Designing an antibody against a Bacillus NUDIX hydrolase

How does an antibody grip a surface where oil and charge sit side by side? This site on a Bacillus NUDIX hydrolase spans helix, strand and loop, and it mixes leucine, methionine and tyrosine with arginine, lysine and glutamate. A binder has to cover the nonpolar parts while leaving the charges either partnered or wet.

Here is the target: MAMLYKKKVYAYITREKEGVMQLLVFTHRDVPKERIQIPGGIVRPEESLEAAILRKVMEETGLRHLYIERFIDDYIIYVKERQEYEKHHFFHMSLLTKVRDTWEHIVTKENQSATFCYEWVDIERGPALTGKQGEFIYRLLEGMYVK

And here is the starting antibody Fv: VH: QVQLVQSGAEVKKPGSSVKVSCKASGYSINEDPMHWVRQAPGQGLEWIGYIFSAVGSTEYNQKFKDKATITADESTNTAYMELSSLRSEDTAVYYCARFEGRKMYWGQGTLVTVSS VL: DIQMTQSPSTLSASVGDRVTITCSASSSDDYVHWYQQKPGKAPKLLIYTTDKLASGVPARFSGSGSGTEFTLTISSLQPDDFATYYCHQLGEKTATFGQGTKVEVK

Structure prediction before any mutation:
Amino acid sequence: MAMLYKKKVYAYITREKEGVMQLLVFTHRDVPKERIQIPGGIVRPEESLEAAILRKVMEETGLRHLYIERFIDDYIIYVKERQEYEKHHFFHMSLLTKVRDTWEHIVTKENQSATFCYEWVDIERGPALTGKQGEFIYRLLEGMYVK
Amino acid sequence: QVQLVQSGAEVKKPGSSVKVSCKASGYSINEDPMHWVRQAPGQGLEWIGYIFSAVGSTEYNQKFKDKATITADESTNTAYMELSSLRSEDTAVYYCARFEGRKMYWGQGTLVTVSS
Amino acid sequence: DIQMTQSPSTLSASVGDRVTITCSASSSDDYVHWYQQKPGKAPKLLIYTTDKLASGVPARFSGSGSGTEFTLTISSLQPDDFATYYCHQLGEKTATFGQGTKVEVK
Repeated sequence: MAMLYKKKVYAYITREKEGVMQLLVFTHRDVPKERIQIPGGIVRPEESLEAAILRKVMEETGLRHLYIERFIDDYIIYVKERQEYEKHHFFHMSLLTKVRDTWEHIVTKENQSATFCYEWVDIERGPALTGKQGEFIYRLLEGMYVK
Repeated sequence: QVQLVQSGAEVKKPGSSVKVSCKASGYSINEDPMHWVRQAPGQGLEWIGYIFSAVGSTEYNQKFKDKATITADESTNTAYMELSSLRSEDTAVYYCARFEGRKMYWGQGTLVTVSS
Repeated sequence: DIQMTQSPSTLSASVGDRVTITCSASSSDDYVHWYQQKPGKAPKLLIYTTDKLASGVPARFSGSGSGTEFTLTISSLQPDDFATYYCHQLGEKTATFGQGTKVEVK
């Protein structure tokens, strides 16, 4: 039996600064006490996972020059409100340019806009991401020491 | 396998324009920026600009901002660069290029010769 | 407007020599990428993000640097390494190539 999944992709975007491995995270402007998030979103019909994550990162962060280090892992969840399954795919990505410590990026969708406020957090301090977005952060630490 | 195939050589008169194509295969051009680079005879590499077609974003070297126009057609997986008001100093080989991180892919180059 | 200056412009060397090429950026603290180009061919990526070896590139090539000063080193020059080398800086909205360094037979 083939199940219809809504496919989503998420990016663990990392950098090393002064010996510290950091993860790119954001919150929405004007949403106080929001848990930090990582960029990602819905895969289009007939779009590969790799094309989707590169597109979503540009759309949500404005970053244009980065590459996929590897696919990390995935999981399936049931979204009760929509009575559907979602499959969430996680990628590790690295930069081809040095990037600012903080910035804001305006995301416009269907004539509505939101401002995403970006910052970097220390991966080894175990950042608490929204929902299950942090499920595979531990796999980044394995890659840093096992390489 | 990723491949970038460019249109053939062009001979143009000063004041005219030219449009060079770069057809990609093995990936979608909306995945990351497509760059254009030129090399005049006996000279070094000169970056012209790029297009990130997924969001219709372009960036140009200031030197070429009034000279080059970069576009893309996702339905044919093809990027284009148009050069206007051609001069003899625009004689060069023009490359499209993809910076995929650990690899870089170049088209074979398109010679544009501007002479009267 | 970033300018990148390579030194030397031309270098004469023999097989087995250690070759060092320097690239100076005018104002940006960013990564530098290095390329090799042979006559009539498109450039080939050697080093990305300053010090990482590109796929399929021999280990005799290495890169280093920070701030405005960067180097490409060939630890023991081979016959295949006679070529022109370019440094390249890729910023968020800009890119600049150095003017090139030709490595030729002594």

Every structure and every effect on binding that follows comes from computation, with nothing measured. Residues are numbered sequentially along each chain, without an antibody numbering scheme. Each variant is built on the current lead and compared with it.

We begin in CDR-H2 with heavy-chain A54V, where the alanine rests against target Arg55. Predicted binding is essentially unchanged. Valine touches the same arginine, while contacts elsewhere shift, including the loss of the salt bridge from heavy-chain Glu59 to target Arg64. The extra bulk seems to buy nothing, so alanine stays.

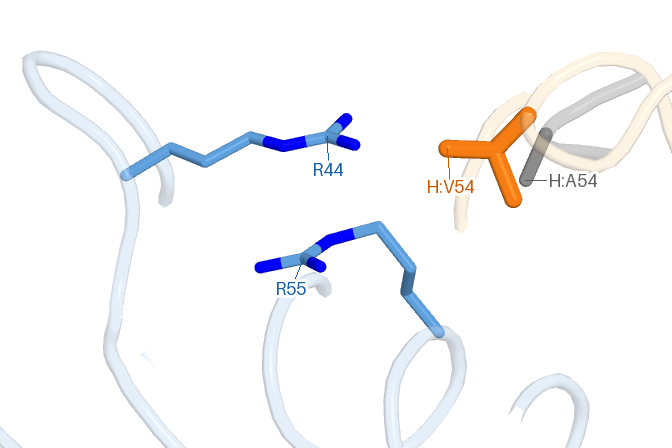
Heavy-chain A54V is shown near target Arg44 and Arg55, with the old side chain gray, the new one orange and target residues blue. In every panel, a dashed line is a polar contact in that particular model; the description keeps to bonds found in a majority of the models.

In the same loop, heavy-chain S57L replaces a serine that hydrogen-bonds to target Arg64. This variant ranks better and becomes the current lead. Leucine packs against that arginine, and heavy-chain Tyr50 stops doing so. Arginine has a hydrocarbon stem and a flat-faced head, and covering these may be worth more than an exposed hydrogen bond.

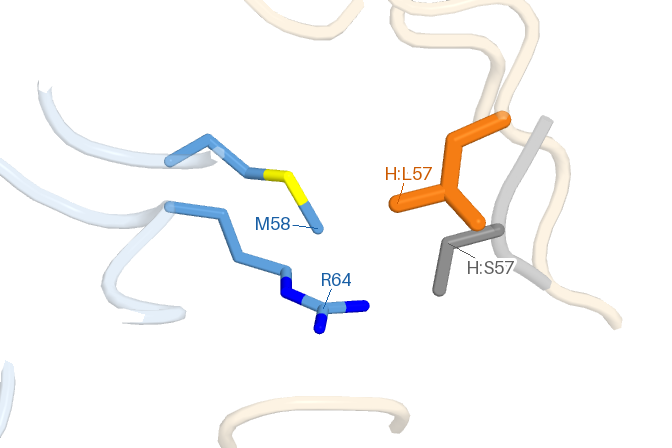
Heavy-chain S57L is shown with target Met58 and Arg64.

Heavy-chain V55I lengthens a valine lying against Arg55 and Met58 on a target helix. The edit is predicted to impair binding and is set aside. Isoleucine keeps those partners and also reaches the target's Glu59. Perhaps a nonpolar group is unwelcome beside that acid, but the contacts offer no clear explanation.

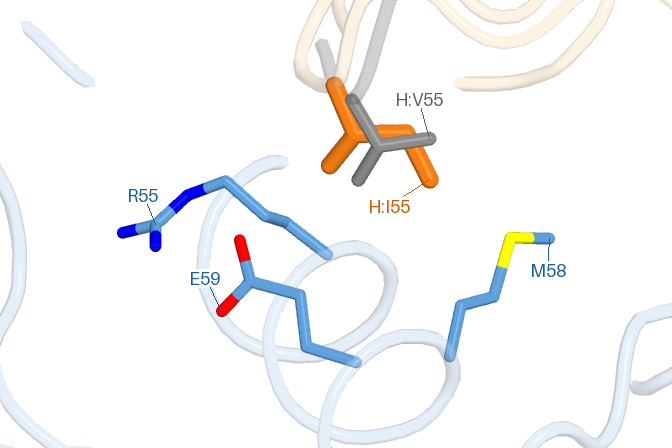
Heavy-chain V55I is shown with target Arg55, Met58 and Glu59.

Over in CDR-H3, heavy-chain E100Q removes the charge from a glutamate that only grazes target Tyr67. Predicted binding is about the same, and we keep glutamate. Glutamine brushes target Tyr67 and Ile68, while heavy-chain Arg102 slips off that tyrosine. This position is probably too peripheral for its charge to matter much.

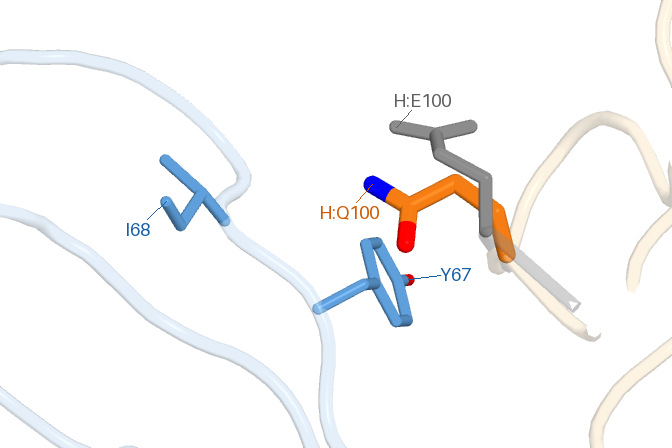
Heavy-chain E100Q is shown with target Tyr67 and Ile68.

Next door, heavy-chain G101P changes a glycine in faint contact with target Tyr67 and Leu96. The variant ranks level with the current lead, so glycine remains. Proline lies against both residues, yet any gain in packing may be offset by its constraint on the backbone.

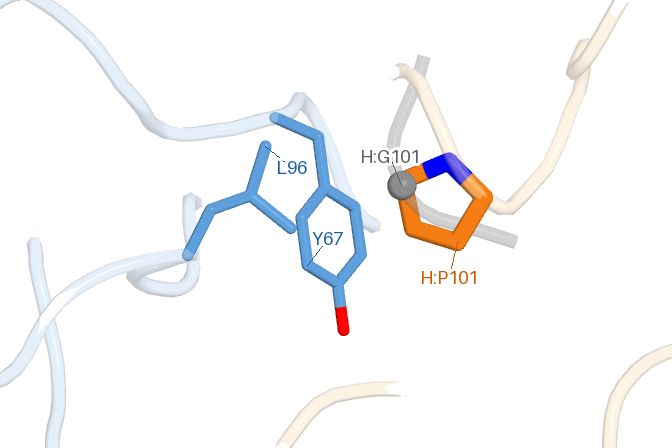
Heavy-chain G101P is shown with target Tyr67 and Leu96.

Heavy-chain L57P exchanges the leucine that leans on target Arg64. The result is expected to be a weaker binder, and leucine stays. Proline's backbone hydrogen-bonds to the arginine, but heavy-chain Arg102 and light-chain Asp30 lose their hydrogen bonds to the target backbone. The rigid ring may reshape the loop and unsettle the wider fit.

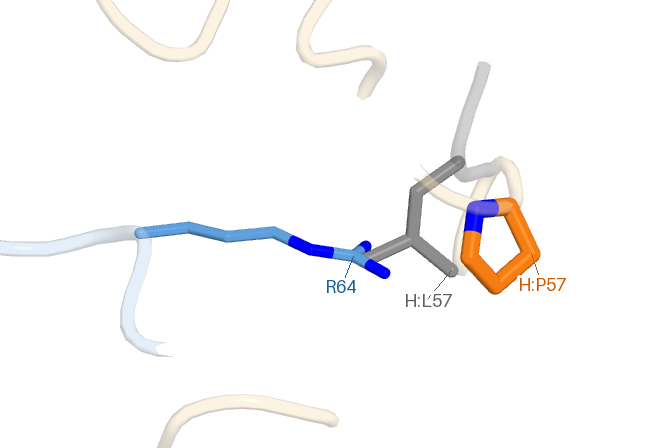
Heavy-chain L57P is shown with target Arg64, the old binder overlaid on the new pose.

Now consider heavy-chain A54L. In the current lead, this alanine touches target Arg55 and hydrogen-bonds through its backbone to target Arg44. Predicted binding is sharply reduced, and the edit is dropped. Leucine still meets Arg55, but the Arg44 bond disappears, and far away, light-chain Asp29 and Asp30 both release target Lys98. A side chain this large plausibly shifts the whole antibody.

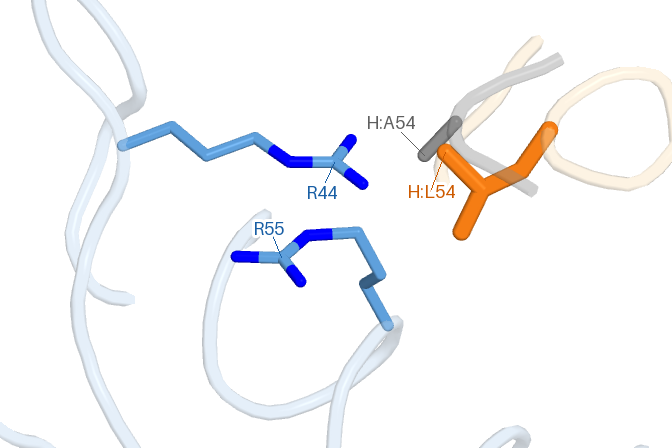
Heavy-chain A54L is shown with target Arg44 and Arg55.

In CDR-H1, heavy-chain P33D puts an acid in place of a proline that just skims target Arg64. It ranks far worse, so the current lead stands. Aspartate does form a salt bridge with the arginine, but heavy-chain Glu59 loses its own, and heavy-chain Tyr50 leaves target His65. We may simply be trading salt bridges while paying to strip water from another charge.

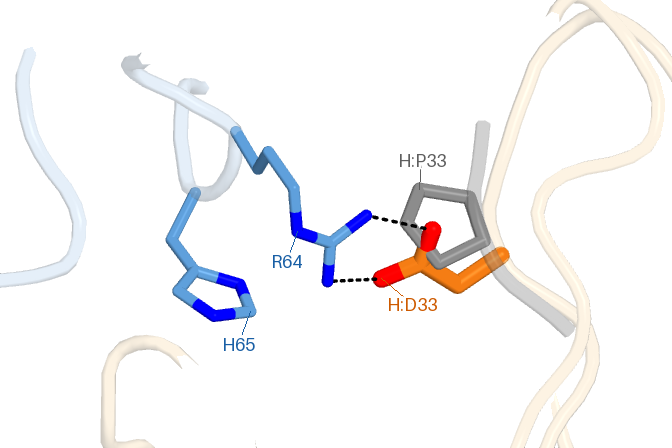
Heavy-chain P33D is shown with target Arg64 and His65.

Heavy-chain P33I gives that same proline, with its slight touch on target Arg64, a branched hydrocarbon replacement. This is predicted to improve binding greatly, and it joins Leu57 in the current lead. Isoleucine packs against the arginine, while heavy-chain Asn30 and Glu31 settle onto target Ala51 and Glu50, respectively, though some contacts elsewhere are lost. The likely lesson is that Arg64, already paired with an acid, benefits from nonpolar cover here.

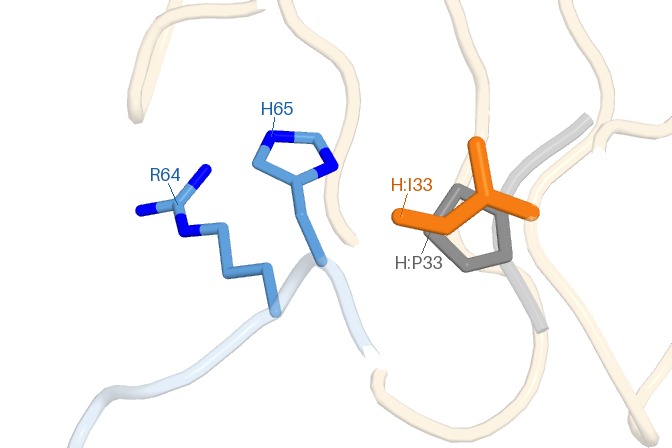
Heavy-chain P33I is shown with target Arg64 and His65.

Turning to CDR-L3, light-chain L90V shortens a leucine that contacts target His65 and Thr97. Predicted binding hardly moves, and leucine is retained. Valine packs against target His65 and Leu96 and makes a backbone hydrogen bond to Thr97. Either aliphatic side chain appears to serve.

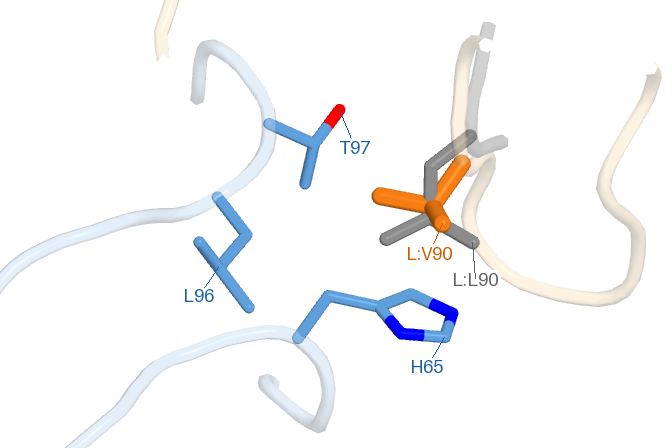
Light-chain L90V is shown with target His65, Leu96 and Thr97.

Heavy-chain F99G, in CDR-H3, removes an aromatic ring that rests on target Leu96. The variant ranks worse and goes no further. Glycine makes no lasting contact, and light-chain His33 also stops packing on Leu96. Heavy-chain Glu100 picks up target His65, but that apparently cannot make up for uncovering the leucine.

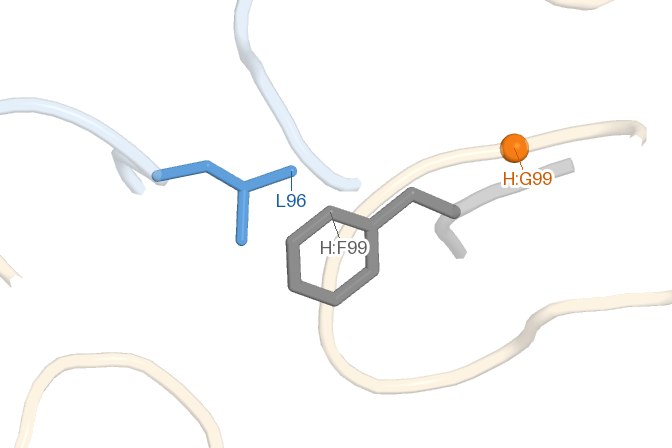
Heavy-chain F99G is shown with target Leu96.

Heavy-chain A54M places a long, flexible side chain where alanine now lightly touches target Arg44, Ala51 and Arg55. We expect a weaker binder, so alanine is kept. Methionine lies against Arg55, but heavy-chain Asn30 and Glu31 lose their packing on target Ala51 and Glu50. Together with the valine and leucine results, this suggests that the position tolerates only modest bulk.

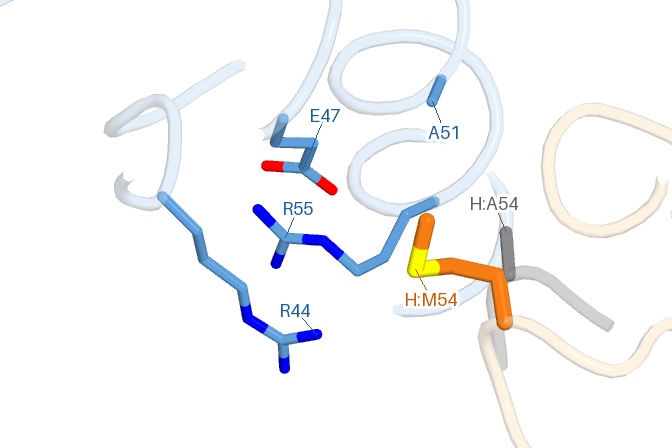
Heavy-chain A54M is shown with target Arg44, Glu47, Ala51 and Arg55.

Back in CDR-H1, heavy-chain N30T alters the asparagine that sits against target Ala51. The two designs rank about equally, and asparagine stays. Threonine makes only glancing contact with the alanine, which suggests that this packing contributes little by itself.

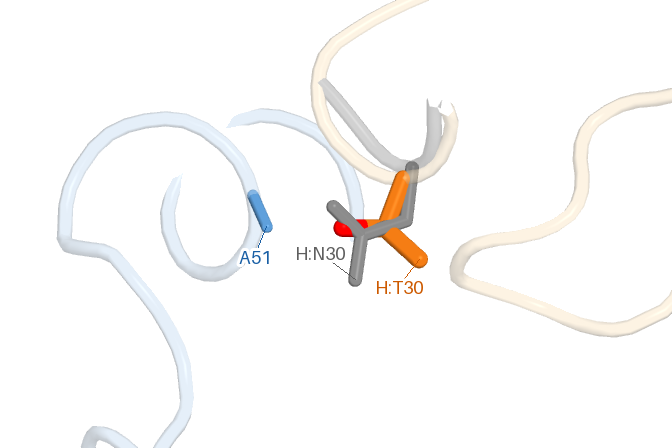
Heavy-chain N30T is shown with target Ala51.

In CDR-L1, light-chain Y31D replaces a tyrosine spread across target Leu96, Thr97 and Lys98. Predicted binding is greatly reduced, and the current lead is unchanged. Aspartate scarcely reaches the lysine, light-chain Asp29 loses its salt bridge to it, and heavy-chain Phe99 comes off Leu96. The broad ring probably anchors this target loop in a way that a short acid cannot.

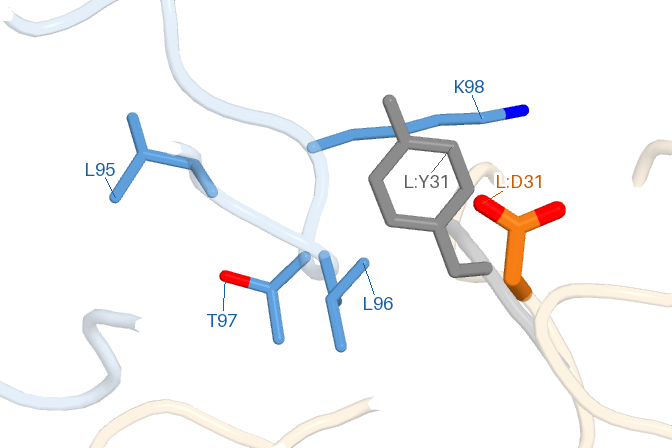
Light-chain Y31D is shown with target Leu95, Leu96, Thr97 and Lys98.

The best design overall therefore carries heavy-chain P33I+S57L. It ranks far better than the start, and its interface is predicted with confidence. Leu57 has no steady target contact in this model, so its earlier packing may not fully explain its benefit.

Here is that design: VH: QVQLVQSGAEVKKPGSSVKVSCKASGYSINEDIMHWVRQAPGQGLEWIGYIFSAVGLTEYNQKFKDKATITADESTNTAYMELSSLRSEDTAVYYCARFEGRKMYWGQGTLVTVSS VL: DIQMTQSPSTLSASVGDRVTITCSASSSDDYVHWYQQKPGKAPKLLIYTTDKLASGVPARFSGSGSGTEFTLTISSLQPDDFATYYCHQLGEKTATFGQGTKVEVK

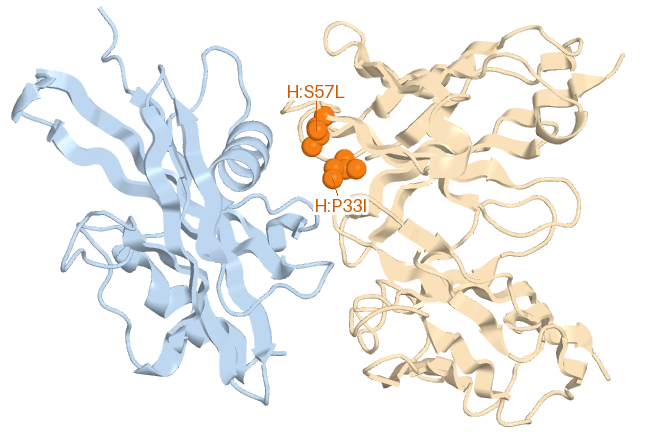
The whole final complex is shown with the target pale blue, the binder pale orange and the side chains that differ from the start as orange spheres.

So what does this target want? Around its Arg64, the predictions favor nonpolar cover from heavy-chain Ile33, along with leucine at heavy-chain position 57. In the model, heavy-chain Phe52 adds aromatic packing on that arginine, while heavy-chain Tyr50 and Glu59 supply its polar partners. Along the target loop from Leu96 to Lys98, the predictions favor the rings of heavy-chain Phe99 and light-chain Tyr31. Against the helix bearing Arg55 and Met58, they favor compact side chains, with alanine or valine at heavy-chain position 54 and valine at 55.

The modelled interface also includes salt bridges from light-chain Asp29 to target Lys98 and from heavy-chain Arg102 to target Glu69, though no variant edits those residues. The predictions argue against long side chains at heavy-chain position 54, proline at 57 and the loss of either aromatic ring on Leu96. They also argue against aspartate at heavy-chain position 33 or light-chain position 31, however inviting the nearby positive charge looks.